Student: The target is a regulatory ArsR family protein from Halanaerobium.

Target sequence: MKKLLNFLKCIADENRLKILKLLLDSQFCVCQLQELLDKSQSSVSQHLSYFKQLNLLNEDKSGKLIYYSIDRSVYDSFLANLISLKASSLSELELEDLENKINNLDTAAEIRTENKERGCC

Starting minibinder: GKLTPEEKKELKKEFKKVAKTLIKVFDEIDEMSRGRGRPPPPPDDDDDLEARLARLAAAGADSSLGALAVAIVALLDALF

Predicted complex (target, then binder):
Amino acid sequence: MKKLLNFLKCIADENRLKILKLLLDSQFCVCQLQELLDKSQSSVSQHLSYFKQLNLLNEDKSGKLIYYSIDRSVYDSFLANLISLKASSLSELELEDLENKINNLDTAAEIRTENKERGCC
Amino acid sequence: GKLTPEEKKELKKEFKKVAKTLIKVFDEIDEMSRGRGRPPPPPDDDDDLEARLARLAAAGADSSLGALAVAIVALLDALF
Repeated sequence: MKKLLNFLKCIADENRLKILKLLLDSQFCVCQLQELLDKSQSSVSQHLSYFKQLNLLNEDKSGKLIYYSIDRSVYDSFLANLISLKASSLSELELEDLENKINNLDTAAEIRTENKERGCC
Repeated sequence: GKLTPEEKKELKKEFKKVAKTLIKVFDEIDEMSRGRGRPPPPPDDDDDLEARLARLAAAGADSSLGALAVAIVALLDALF
């Protein structure tokens, strides 16, 4: 549970979430991340330390540089843990007869507006 | 299994922060790729966070973050 909470705290920062996206899509060294984010080396290194503590980083040494990417198996395990919390939460809620409430609310909630801001007036 | 009440409270707080952060990052990415589209709508209160994030995730704004957005939406709905 602590690791999952720390994961959420890590990605609840704009710059770290951008780093996550970049490292999911490709690999980058610190200097490339500095340029892409317009941040100092110390700032980028501090952000990366949060990912390192979560074991989210792969390191690929190429010459004198270290290229970072996201370990997809670790990342996917965090996502699976989030989904497993949903199952636990629903099991807890069934004691409140929520099934009846959901059936009634689902009918009303399914009547949602399908307006697009630009195409539907 | 089960979450303690303290763990639930802390997780709900962090889920809301992540949802708001994802919306900001998705809006920024969308603005960059659209090149000067319309300004993003103003953020609403907590009741609208999951709807906004679900629309962004459904639009496929970013497949690398899309799975995270889907997971957060599913949990906000289940916990609130």

Tutor: Every structure and binding outcome here is a prediction, with no measurement behind it.

Student: The first candidate makes E14D and L22V in the binder's first helix. E14 lies against target L5, L8 and K9, and L22 against target L17. How would you characterise the outcome?

Tutor: Predicted binding is impaired, and the start remains the working design. No reliable bound structure emerges. Both side chains get shorter and may no longer reach the target's leucines.

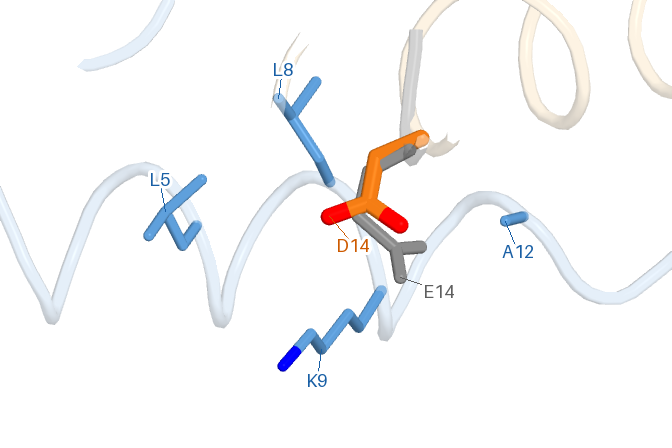
E14D near target L5, L8, K9 and A12, with the old side chain gray, the new one orange and target residues blue. Each close-up shows one of several predicted models, with close polar atoms joined by dashes; the discussion ignores those that don't recur across predictions.

Student: In the binder's C-terminal helix, L65 contacts target L17, L20 and K21, and A78 contacts target K86. With L65R and A78N, do we lose affinity?

Tutor: Yes, predicted affinity falls, again without a trustworthy pose. Placing a charge against two target leucines is a plausible cost, though A78N may contribute.

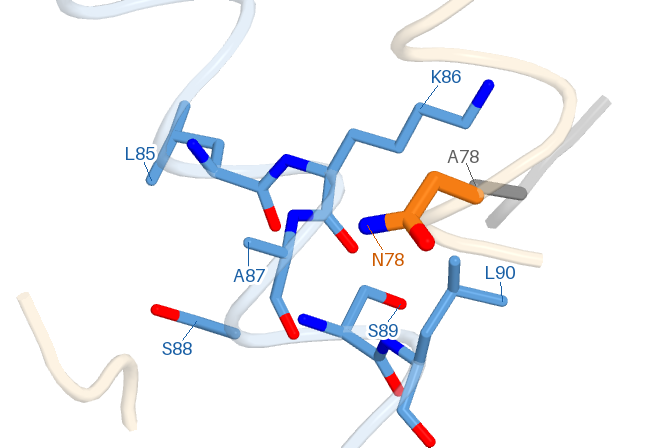
A78N beside target residues L85 to L90, with the variant laid onto the earlier design's pose.

Student: Could G1S, K13E, F15L and L22M weaken the interaction? G1 grazes target S88, K13 has no stable partner, F15 meets target L8 and L82, and L22 meets target L17.

Tutor: Unlikely; they are predicted to strengthen it, and this becomes the working design. L15 keeps only target L8, the other three positions contact much as before, and binder L68 gains target F7. A smaller residue at 15 may let the helices settle better, but no single edit can take the credit.

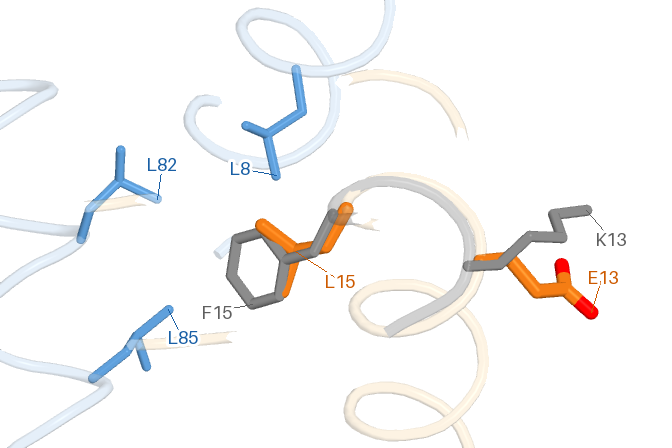
F15L and K13E, with target L8, L82 and L85.

Student: What is the expected effect of L11M, E14I, L65Q and L68F? Binder L11 touches target L5 and L85; E14, target L8 and K9; L65, target L17, L20 and K21; and L68, target F7, I11 and L79.

Tutor: They are expected to diminish binding. The binder shifts. M11 adds target L4 and L8, and I14 keeps its partners, but Q65 only brushes target K21 and F68 retains only target I11. Losing the two leucines' nonpolar packing probably outweighs the gains.

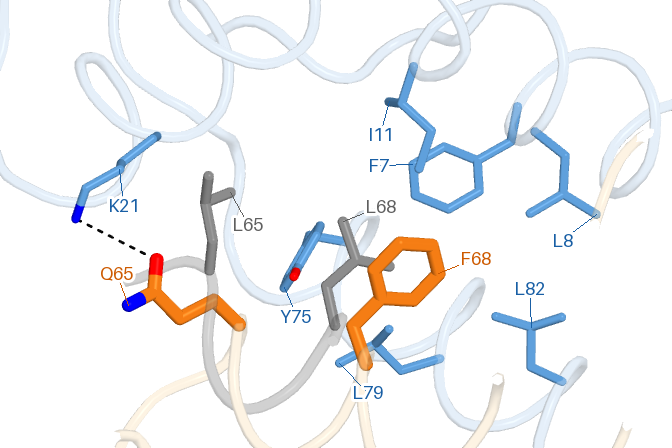
L68F and L65Q, with target residues including F7, I11, K21 and L79.

Student: Take E14T and L75V, where E14 rests on target L8 and K9, and L75 on target L85 and K86. Stronger or weaker than the working design?

Tutor: Neither; predicted binding is about equivalent, so the working design stays. T14 adds target L5, and V75 trades target K86 for L82. Gains and losses elsewhere may cancel, and position 14 seems not to need its charge.

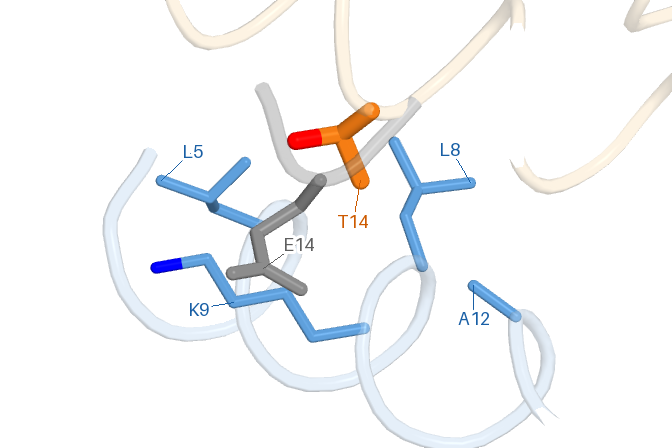
E14T, with target L5, L8, K9 and A12.

Student: Characterise L11I, T21Q, S64A and L75K. Binder L11 contacts target L5 and L85, and L75 target L85 and K86. T21 spans target A12 to E14 and L17, hydrogen-bonding to A12's backbone. S64 touches target L24 and hydrogen-bonds to target D25.

Tutor: Predicted binding is essentially unchanged, and nothing carries forward. I11 adds target M1. A64 loses its hydrogen bond, but Q21 bonds to the backbone of target E14, and K75 to those of target L82 and I83, perhaps compensating.

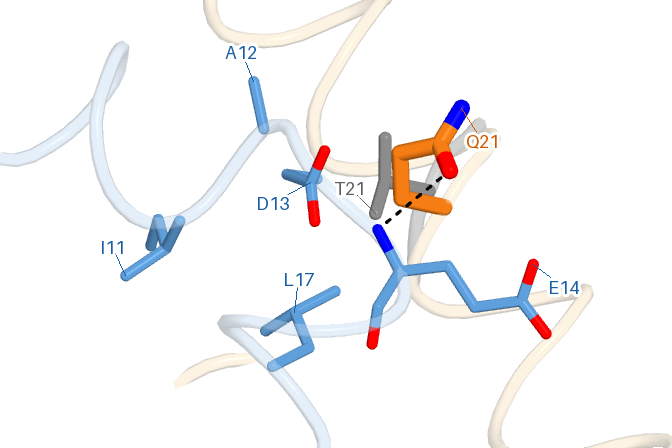
T21Q, with target I11, A12, D13, E14 and L17.

Student: Binder K17 skims target A12, and A78 now sits against target L90. Do K17V and A78Y cost affinity?

Tutor: No, predicted affinity is roughly kept, though the edits aren't. V17 settles onto target A12, and Y78 onto target K86 and S89. Contacts lost along the binder's first helix may offset this.

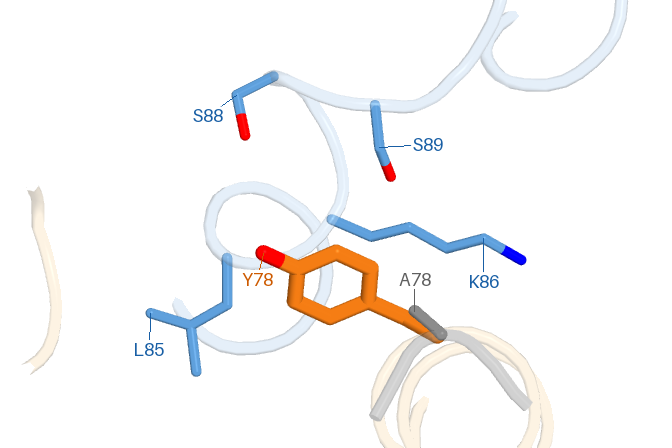
A78Y near target L85, K86, S88 and S89, with the old binder laid onto the new pose.

Student: Could L3M and M22A weaken the interaction? L3, in the binder's opening loop, covers target M1 and L85, and M22 covers target L17.

Tutor: Yes, they likely weaken it in the prediction. M3 keeps both partners, while A22 hardly reaches target L17. Together with the earlier valine, this suggests position 22 needs a longer nonpolar side chain.

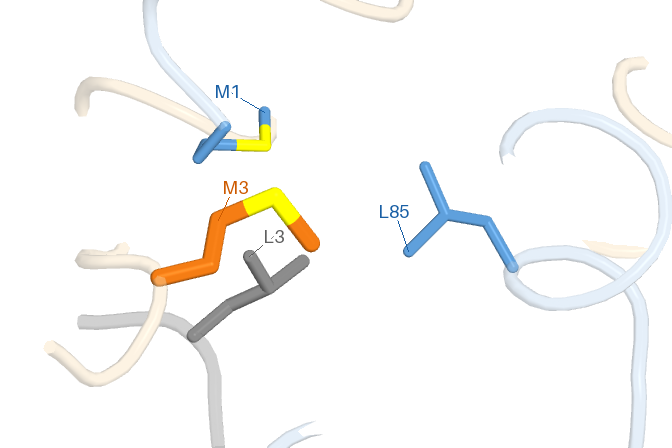
L3M, with target M1 and L85.

Student: What should we expect from E10D, L65D, L68Y and A78I? Binder E10 touches target L5 and forms a salt bridge with target K9. L65 holds target L17, L20 and K21; L68, target F7, I11 and L79; and A78, target L90.

Tutor: Expect diminished binding, with a shifted pose. D10 loses the salt bridge, D65 and I78 have no lasting contacts, and Y68 only grazes target L17 and Y75. The nonpolar surface under 65 and 68 probably suits neither a charge nor a bulky ring.

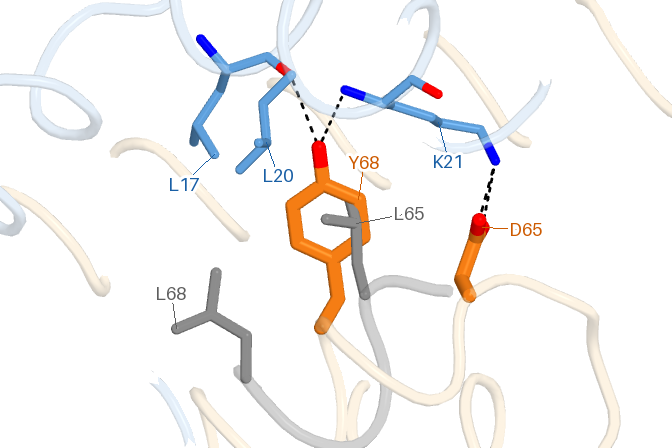
L68Y and L65D, with target L17, L20 and K21 and the old binder laid onto the new pose.

Student: Binder E14 lies on target L8 and K9, and A71 on target L82. Is the E14V, A71E candidate stronger or weaker?

Tutor: A stronger binder by prediction, and the new working design. V14 keeps both partners, E71 extends to target I83, and binder K17 closes onto target A12, though binder T21 loses its hydrogen bond. Valine may suit the leucine surface, but threonine and isoleucine here came with no gain, so E71 could matter as much.

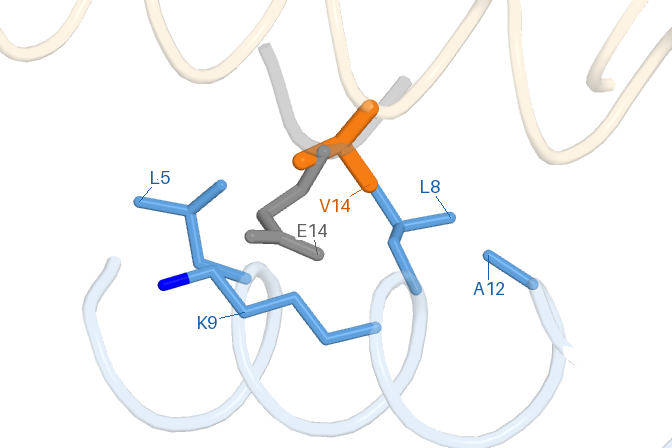
E14V, with target L5, L8, K9 and A12.

Student: Characterise K8R and G66A. Binder K8 only brushes target E92, and G66 makes no consistent contact.

Tutor: Predicted binding is about unchanged, so we keep the working design. R8 is just as peripheral and A66 gains no partner, which probably explains it.

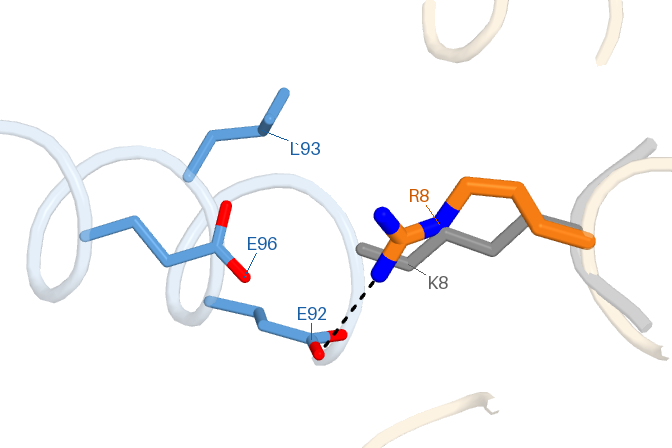
K8R, with target E92, L93 and E96.

Student: Binder L15 rests on target L8. D62, in a binder loop, forms a salt bridge with target K21 and sits near the like-charged target D25. Do we lose affinity with L15K and D62S?

Tutor: Yes, predicted affinity falls sharply. K15 scarcely touches target L8, S62 loses its contacts, and binder E71 and A78 leave target L82 and L90. A charge in a nonpolar spot and a missing salt bridge could both be costly.

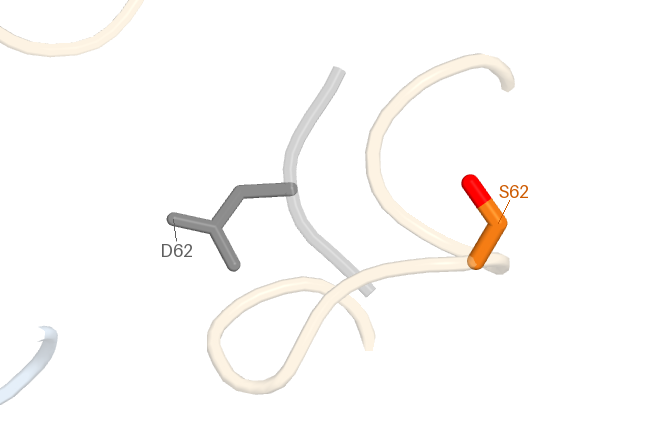
D62S, with the old binder laid onto the new pose and no target residue near enough to draw.

Student: Could K8D and L15Y weaken the interaction? Binder K8 grazes target E92, and L15 contacts target L8.

Tutor: Yes, the predicted weakening is large. D8 has no stable partner and might be repelled by target E92. Y15 reaches target L8 and L82, as the original phenylalanine did, while binder L11 loses target L85. Its added hydroxyl may fit poorly among leucines; more contacts need not mean a better fit.

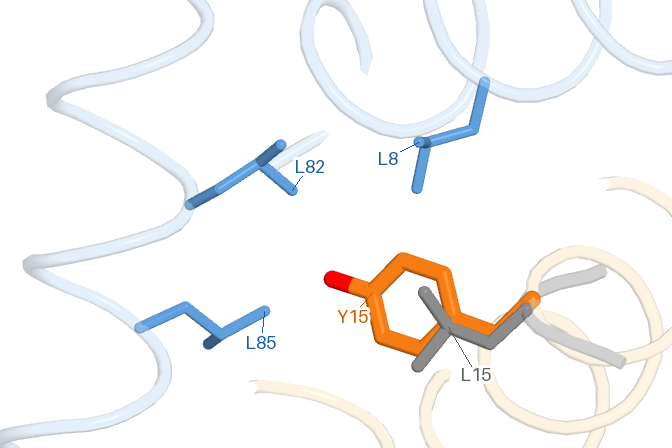
L15Y, with target L8, L82 and L85.

Student: What is the expected effect of K24R and A67P? Binder K24 forms a salt bridge with target E14, and A67 skims target L79.

Tutor: They are expected to enhance binding, and both join the working design. The contacts are unchanged, so they don't explain it. Arginine may pair better with the glutamate, or proline may stiffen the start of the C-terminal helix.

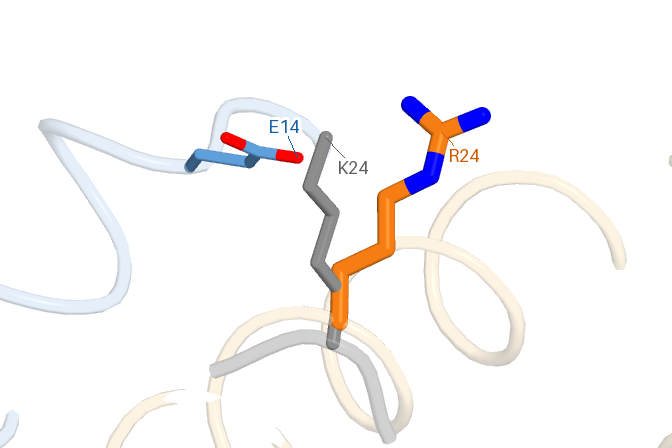
K24R, with target E14.

Student: Stronger or weaker with P39I and L75M? P39 is in a binder loop without steady contacts, and L75 lies across target L82, L85 and K86.

Tutor: Weaker, by prediction. I39 gains no partner, M75 loses target L82, and binder L11 and L68 lose target L85 and F7. The tolerated valine and lysine at 75 both reached target L82, so that contact may matter, though a loop effect is possible.

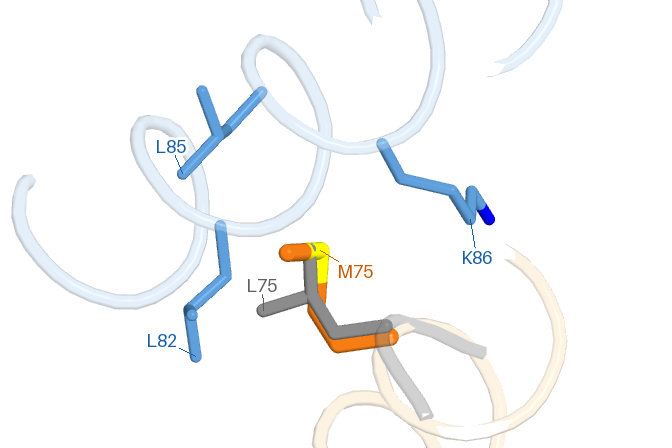
L75M, with target L82, L85 and K86.

Student: Characterise K9A and D27A, at binder positions in the first helix with no regular target contact.

Tutor: Predicted binding is much the same, and the working design stands. Neither alanine engages the target, so these charges seem dispensable.

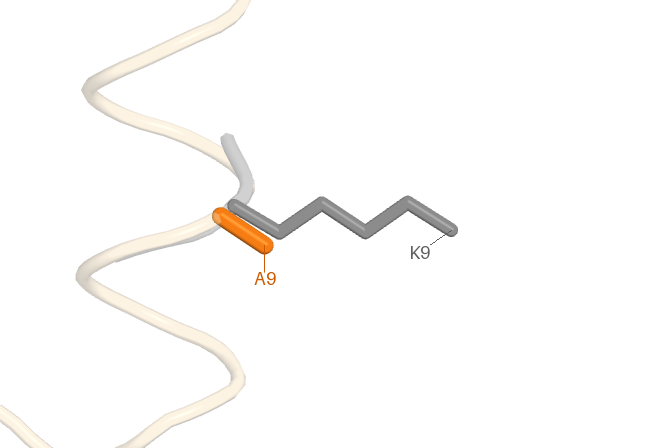
K9A, with no target residue near enough to draw.

Student: Binder I29 touches target K21, and A78 touches target L90. Do I29F and A78D cost affinity?

Tutor: Yes, predicted affinity drops. F29 keeps its partner, D78 moves to target K86 without forming a salt bridge, and binder L68 loses target F7. Aspartate may suit the spot beside target L90 poorly, or the ring at 29 may disturb packing.

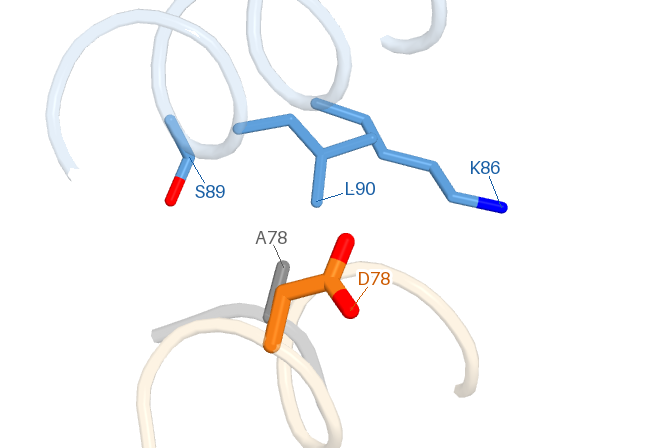
A78D, with target K86, S89 and L90.

Student: Which design is best overall?

Tutor: The one carrying G1S, K13E, E14V, F15L, L22M, K24R, A67P and A71E, predicted to bind far better than the start.

Final sequence: SKLTPEEKKELKEVLKKVAKTMIRVFDEIDEMSRGRGRPPPPPDDDDDLEARLARLAAAGADSSLGPLAVEIVALLDALF

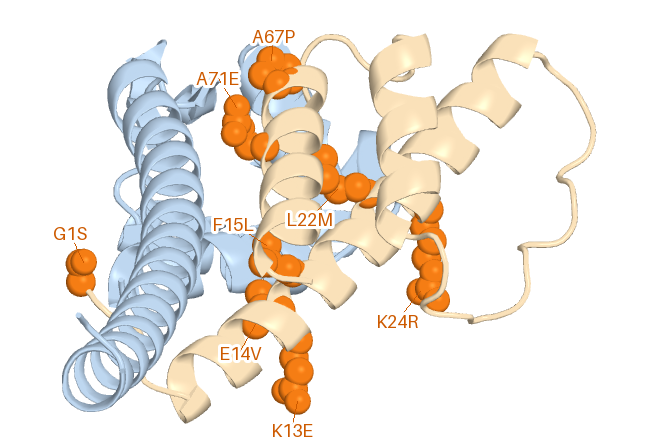
The final complex, with the target pale blue, the binder pale orange and side chains that differ from the start as orange spheres.

Student: What does this target want from a binder?

Tutor: The predictions favor a nonpolar center spread over two binder helices. In the first, V14, L15 and V18 cover target L8, while M22 and V25 cover target L17. In the other, L65 meets target L17 and L20, L68 meets target F7, I11 and L79, and L75 meets target L82 and L85.

Around that, the favored design pairs charges: binder E10, E28 and D62 with target K9, K18 and K21, and binder R24 with target E14. It also keeps E71 beside target L82 and I83, proline at 67 and alanine at 78.

The predictions disfavor polar or charged residues at binder 65, aromatic rings at 68, lysine or tyrosine at 15, and short side chains at 22. Since the edits always came in groups, each of these preferences is an inference.